A binder for this site on a stress-response A/B barrel domain-containing protein from Flavobacteriaceae must cover a surface of mixed chemistry. One helix presents the small nonpolar residues A49, V52, A53 and P56 among polar neighbours, while the adjoining strands and loops offer tyrosine rings and backbone hydrogen-bonding groups. The problem is to shield the nonpolar parts from water without stranding the polar ones.

Target sequence: MQRRNFITGTAAAALASGILSKTVIDEIAPAKQFYNHYLLFWLKKDLTAQEVANFPQFFEELGKLPYLKSIHYGGPANSSPRKVLDNSFSYNVVMTFDSLEDLETYGKLPKHLEIVKKYSVYWDKMQVHDSVLK

Starting nanobody: QVKLEESGGGLVQAGRSLRLSCAASEHLLNNLFTGWFRQAPGKERESVAVIISYNGSTSYADSVKGRFTISRDNAKKTLYLQMNSLKPEDTAVYYCAALDARVGAGTSWGQGTQVTVSS

Folding the sequences together gives this model.
Amino acid sequence: MQRRNFITGTAAAALASGILSKTVIDEIAPAKQFYNHYLLFWLKKDLTAQEVANFPQFFEELGKLPYLKSIHYGGPANSSPRKVLDNSFSYNVVMTFDSLEDLETYGKLPKHLEIVKKYSVYWDKMQVHDSVLK
Amino acid sequence: QVKLEESGGGLVQAGRSLRLSCAASEHLLNNLFTGWFRQAPGKERESVAVIISYNGSTSYADSVKGRFTISRDNAKKTLYLQMNSLKPEDTAVYYCAALDARVGAGTSWGQGTQVTVSS
Repeated sequence: MQRRNFITGTAAAALASGILSKTVIDEIAPAKQFYNHYLLFWLKKDLTAQEVANFPQFFEELGKLPYLKSIHYGGPANSSPRKVLDNSFSYNVVMTFDSLEDLETYGKLPKHLEIVKKYSVYWDKMQVHDSVLK
Repeated sequence: QVKLEESGGGLVQAGRSLRLSCAASEHLLNNLFTGWFRQAPGKERESVAVIISYNGSTSYADSVKGRFTISRDNAKKTLYLQMNSLKPEDTAVYYCAALDARVGAGTSWGQGTQVTVSS
């Protein structure tokens, strides 16, 4: 009923002696995965020039918050039209996170909720897709 | 960074027209929007007209709707503002602007061109 883990014994000895380098430890680490928080926004059609010009500040403010690994935003690509392309959105946002916990903690930040409320009057519709990438 | 250069400003009588041009150093589709802003003496800069780059949608300030028309020529990398039925309150320095797609890069501005509308 008791089997010793040969890997545990060898790794412990190497760490104690200081022989293992950071490179060797990195090689045995599990493959990293990360989380994508993908957002689509459809702006209201009757926004004034000032409102249109202001709206990207939403993404700039979101980008200052903690737990976020990266943020990029833009509009539909000017790729060749196809029936499977849905270019109806106004803006998309790609946010990445190192963990699901970071993604969920980010979404619950009081500042995040405040920013979303401040800018929610600008759009008719939004969509969110959360995914795992590796 | 895109470089922007306005031209076409000047002194004009009320009720007349003027066309502003903005030459860009890069393709206008490289930005999220491009547009015209203006600043009158003692006032904050305000948005006049914008084009969203990917679909060409336009939006205007309420004070200029029906009088001003924004347009672009992507092949010439040029943004235009046709200003009709000019009023003394349209007197301002007019700036061409382009918003970079990168977070934190901000808005690029031209040097401005003076428009003065006499009564």

Residues are numbered sequentially along each chain, without an antibody numbering scheme. All structures and binding effects are computed rather than measured. Each variant carries one substitution and is compared with the baseline, the best design up to that point.

## G104S in CDR3

Carrying G104S, the complex is predicted to be less stable than the baseline. The nanobody's G104 makes a backbone hydrogen bond to E60 on the target helix, and with serine the model finds no reliable binding arrangement. Glycine may permit a backbone shape or close approach that a side chain obstructs.

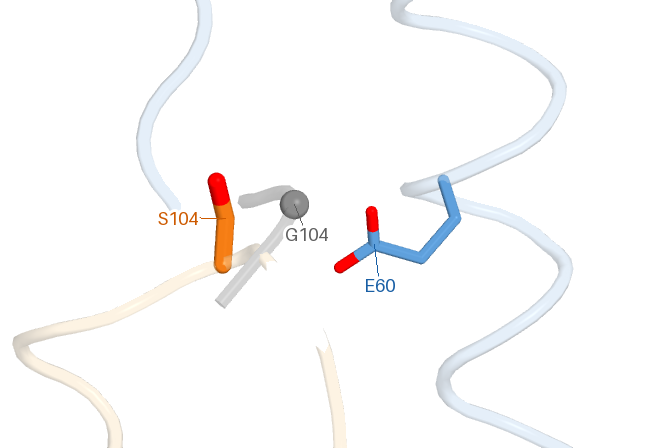
G104S near target E60, with the variant laid onto the baseline pose, the old side chain gray, the new one orange and target residues blue. Dashes in these pictures mark polar contacts in a single prediction; only those that persist from model to model count as bonds in the text.

## V103E in CDR3

When V103E is introduced, predicted binding declines. The nanobody's valine lies against target E60, I71 and Y73, whereas the glutamate variant cannot be placed with confidence. A negative charge plausibly suits neither the nonpolar surface nor the nearby carboxylate of E60.

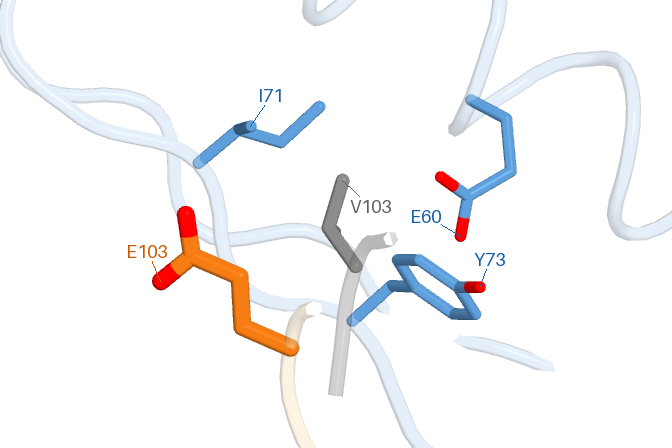
V103E with target E60, I71 and Y73.

## S59W in CDR2

S59W probably makes a worse binder, according to the model. The nanobody's serine hydrogen-bonds to the backbone of target L47 and rests against A49. Tryptophan leaves the pose uncertain, perhaps because its large ring cannot fit so near the start of the helix.

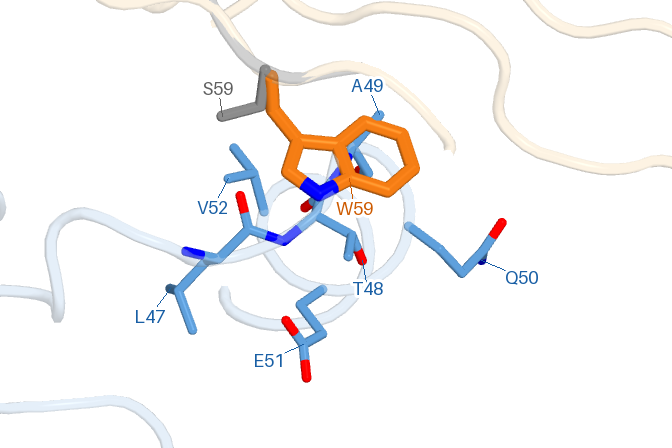
S59W laid onto the baseline pose, with target residues L47 through V52.

## F33P in CDR1

Binding after F33P is tentatively predicted to be reduced. The nanobody's phenylalanine covers target A53, and no dependable pose emerges with proline. The substitution both removes a broad nonpolar ring and constrains the backbone, and either could be responsible.

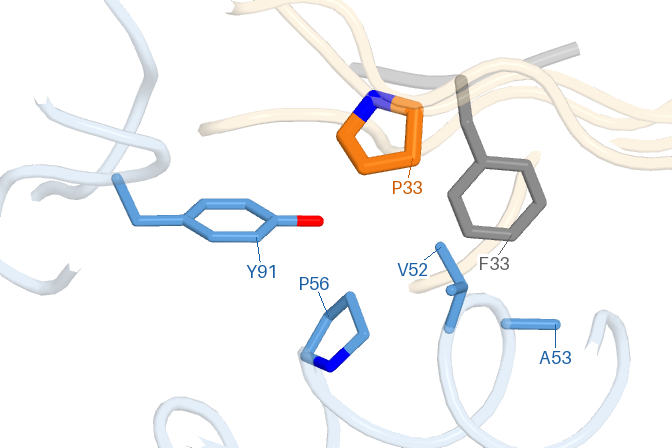
F33P with target V52, A53, P56 and Y91.

## Y54Q in CDR2

For Y54Q, the prediction is that binding deteriorates. The nanobody's tyrosine leans on target P76 and S90, while the glutamine variant has no well-defined placement. A flexible amide may bring bulk to this spot without making useful contacts in return.

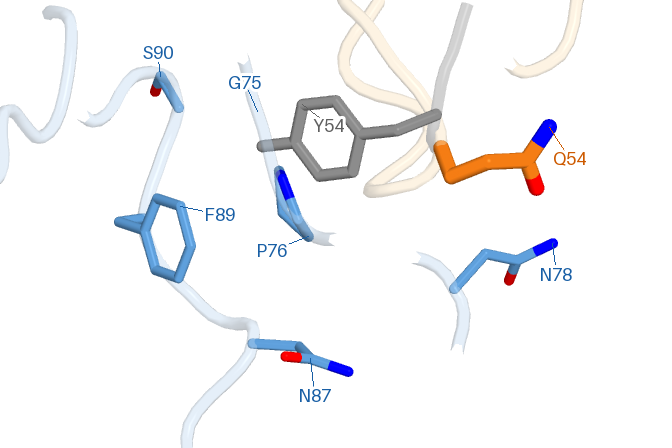
Y54Q with target residues including P76, N78 and S90.

## G104N in CDR3

If G104N is made, the baseline is expected to remain the better binder. As with serine, the model cannot settle on a pose, so the nanobody's backbone bond to target E60 is no longer assured. Two polar replacements now suggest that this position is best left without a side chain.

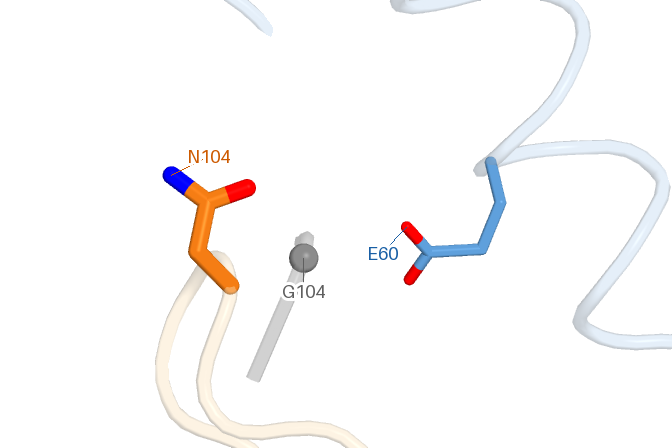
G104N laid onto the baseline pose, near target E60.

## Y54L in CDR2

With Y54L, the modelled complex appears less stable than the baseline. Leucine might seem a reasonable partner for target P76, but the tyrosine's contacts with P76 and S90 give way to an unresolved pose. Nonpolar character alone is apparently insufficient here.

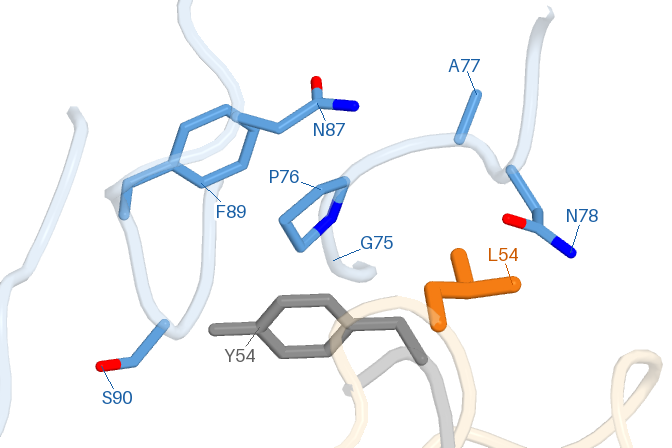
Y54L with target residues including P76, N78 and S90.

## I52L in CDR2

Introducing I52L improves predicted binding. The nanobody's leucine touches target V52 just as isoleucine does, and nanobody S59 now reaches that valine too. Moving the branch point away from the backbone preserves size and hydrophobicity and may let CDR2 sit more closely against the helix. I52L enters the baseline.

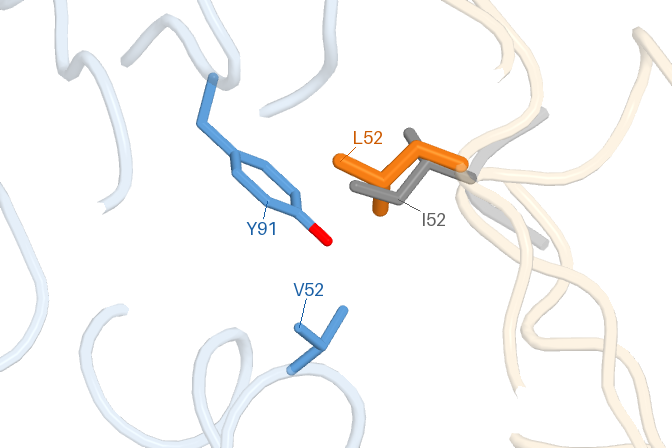
I52L with target V52 and Y91.

## L99Y in CDR3

L99Y probably yields a much better binder in the model. Leucine meets only target P56; tyrosine keeps that contact and both lies against and hydrogen-bonds to target Y73. Nanobody L32 also gains P56 and A101 gains Y73, although framework F37 leaves target A53. A hydroxyl-bearing ring seems well suited to bridging helix and strand, and L99Y is carried forward.

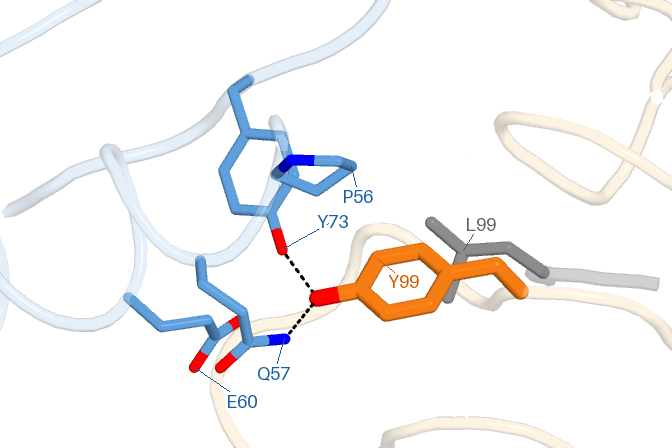
L99Y with target P56, Q57, E60 and Y73.

## Y99H in CDR3

Predicted binding after Y99H is lower. The nanobody's histidine retains target P56 but loses both the packing and the hydrogen bond with Y73. Like leucine, it is shorter than tyrosine, which suggests that reach matters and that a polar ring alone is not enough.

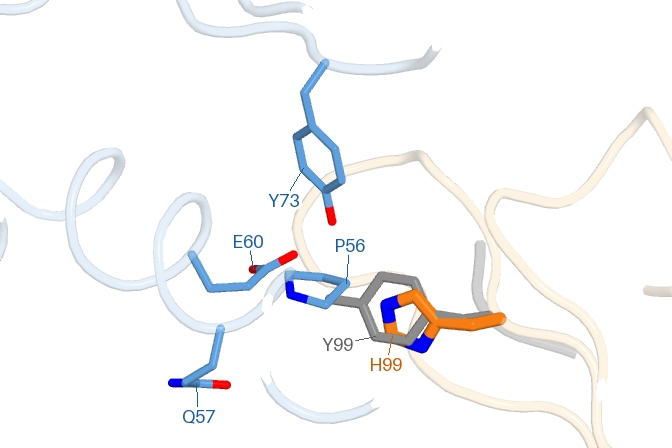
Y99H with target P56, Q57, E60 and Y73.

## S59M in CDR2

The computed result of S59M is a large deterioration in binding. The nanobody's serine now sits against target V52, and methionine leaves no credible pose. Since both a flexible chain and a rigid ring fare poorly here, limited space is the likely explanation.

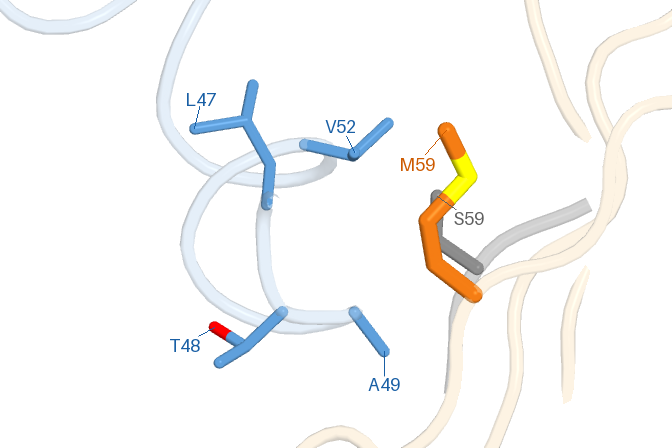
S59M with target L47, T48, A49 and V52.

## A105Y in CDR3

Once A105Y is made, the baseline is predicted to be outperformed. Neither alanine nor tyrosine at this nanobody position touches the target consistently, so the contacts do not explain the gain. An effect on the shape of CDR3 is possible but untested. A105Y is retained.

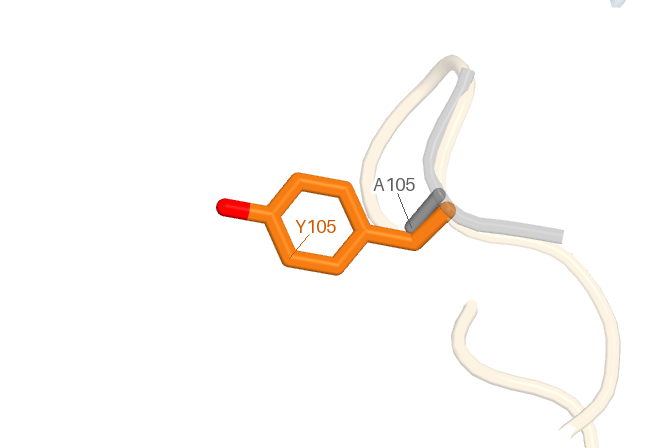
A105Y, with no target residue close enough to be drawn.

## L52Y in CDR2

Carrying L52Y, the complex is predicted to be far less stable. The nanobody's leucine fits against target V52, but with tyrosine the model loses confidence in the pose. A position that accommodates isoleucine and leucine is probably too confined for a long ring with a polar tip.

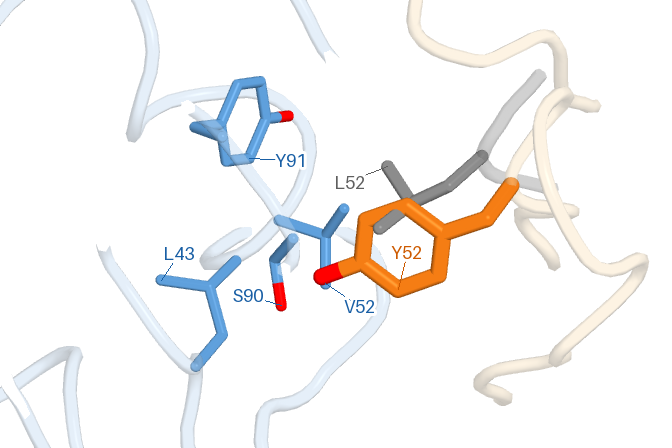
L52Y with target L43, V52, S90 and Y91.

## V103Y in CDR3

When V103Y is introduced, modelled binding weakens. The nanobody's valine rests on target Y73, whereas tyrosine makes no lasting contact. Nanobody Y99 also stops packing against Y73, and G104 loses its hydrogen bond to target E60. The larger residue seems to displace this part of CDR3; together with the glutamate variant, it argues for a compact nonpolar side chain.

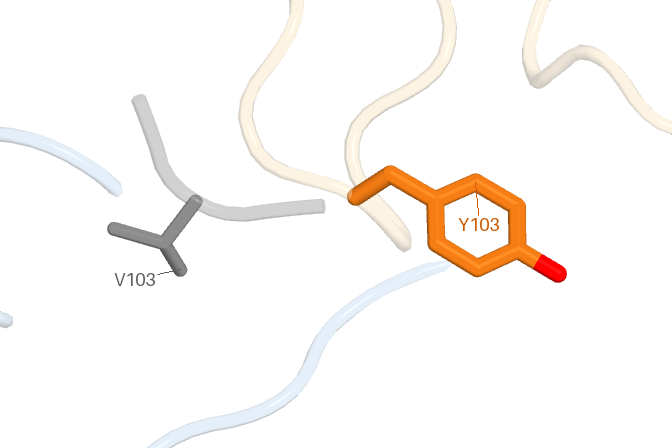
V103Y with the baseline nanobody laid onto the new pose and no target residue close enough to be drawn.

## Y54G in CDR2

Y54G is probably a better binder, as modelled. The nanobody's tyrosine now lies on target G75 and P76, while glycine only grazes P76 and N78. The gains come nearby: nanobody L52 reaches target S90 and Y91, and N55 hydrogen-bonds to the backbone of target F89, although nanobody V50 loses target V52.

Removing the side chain may let CDR2 bend closer to the target in a way that glutamine and leucine do not. Those two were tested on an earlier baseline, however, so the comparison is imperfect. Y54G is kept.

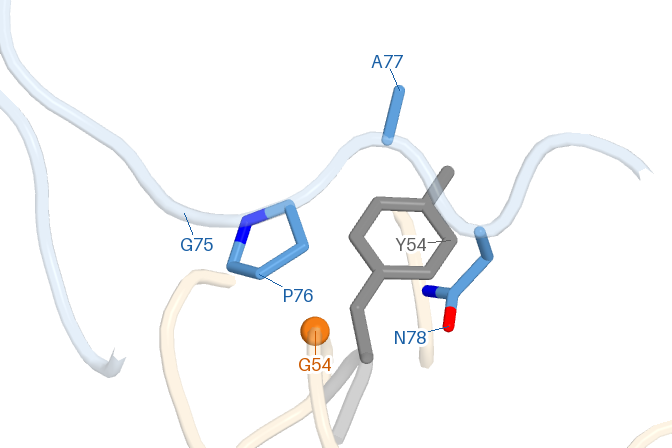
Y54G with target G75, P76, A77 and N78.

## What the target asks of a binder

The best design combines I52L, Y54G, L99Y and A105Y. It is predicted to bind far better than the starting nanobody, with a confidently modelled interface.

Final nanobody: QVKLEESGGGLVQAGRSLRLSCAASEHLLNNLFTGWFRQAPGKERESVAVILSGNGSTSYADSVKGRFTISRDNAKKTLYLQMNSLKPEDTAVYYCAAYDARVGYGTSWGQGTQVTVSS

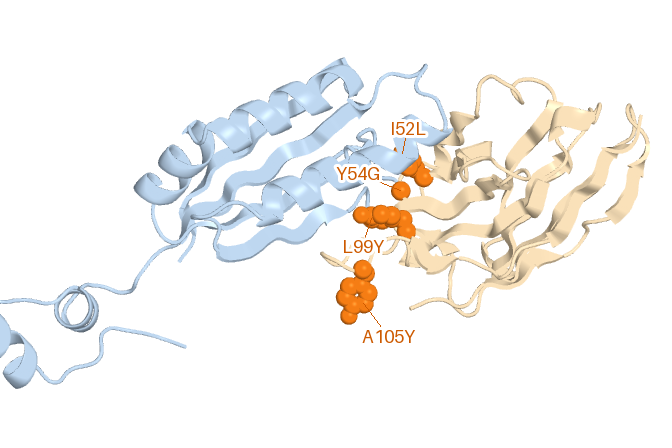
The whole final complex, with the target pale blue, the nanobody pale orange and side chains that differ from the start shown as orange spheres.

The predictions favor a binder that spans the target's helix and neighbouring strands. In CDR3, they favor tyrosine at 99, which covers target P56 and Y73 and, in the final model, hydrogen-bonds to Q57 and Y73. Beside it they prefer compact valine at 103, against target Y73, and glycine at 104, whose backbone bonds to target E60. Tyrosine at 105 is favored for reasons that remain unclear.

In CDR2, the preference is for leucine at 52 against target V52, S90 and Y91, glycine at 54, and a small serine at 59 beside target A49 and V52. In CDR1, F33 covers target A53 and P56. Nanobody L32 adds broad packing, and S47 and Y60 make backbone hydrogen bonds at the start of the target helix, though none of these three was varied.

The predictions disfavor bulk at nanobody positions 52 and 59, a negative charge or large ring at 103, shorter residues at 99, serine or asparagine at 104, glutamine or leucine at 54, and proline at 33. Overall, they favor a long aromatic residue where it can link target P56 to Y73, and small or closely fitting residues where the loops approach the surface.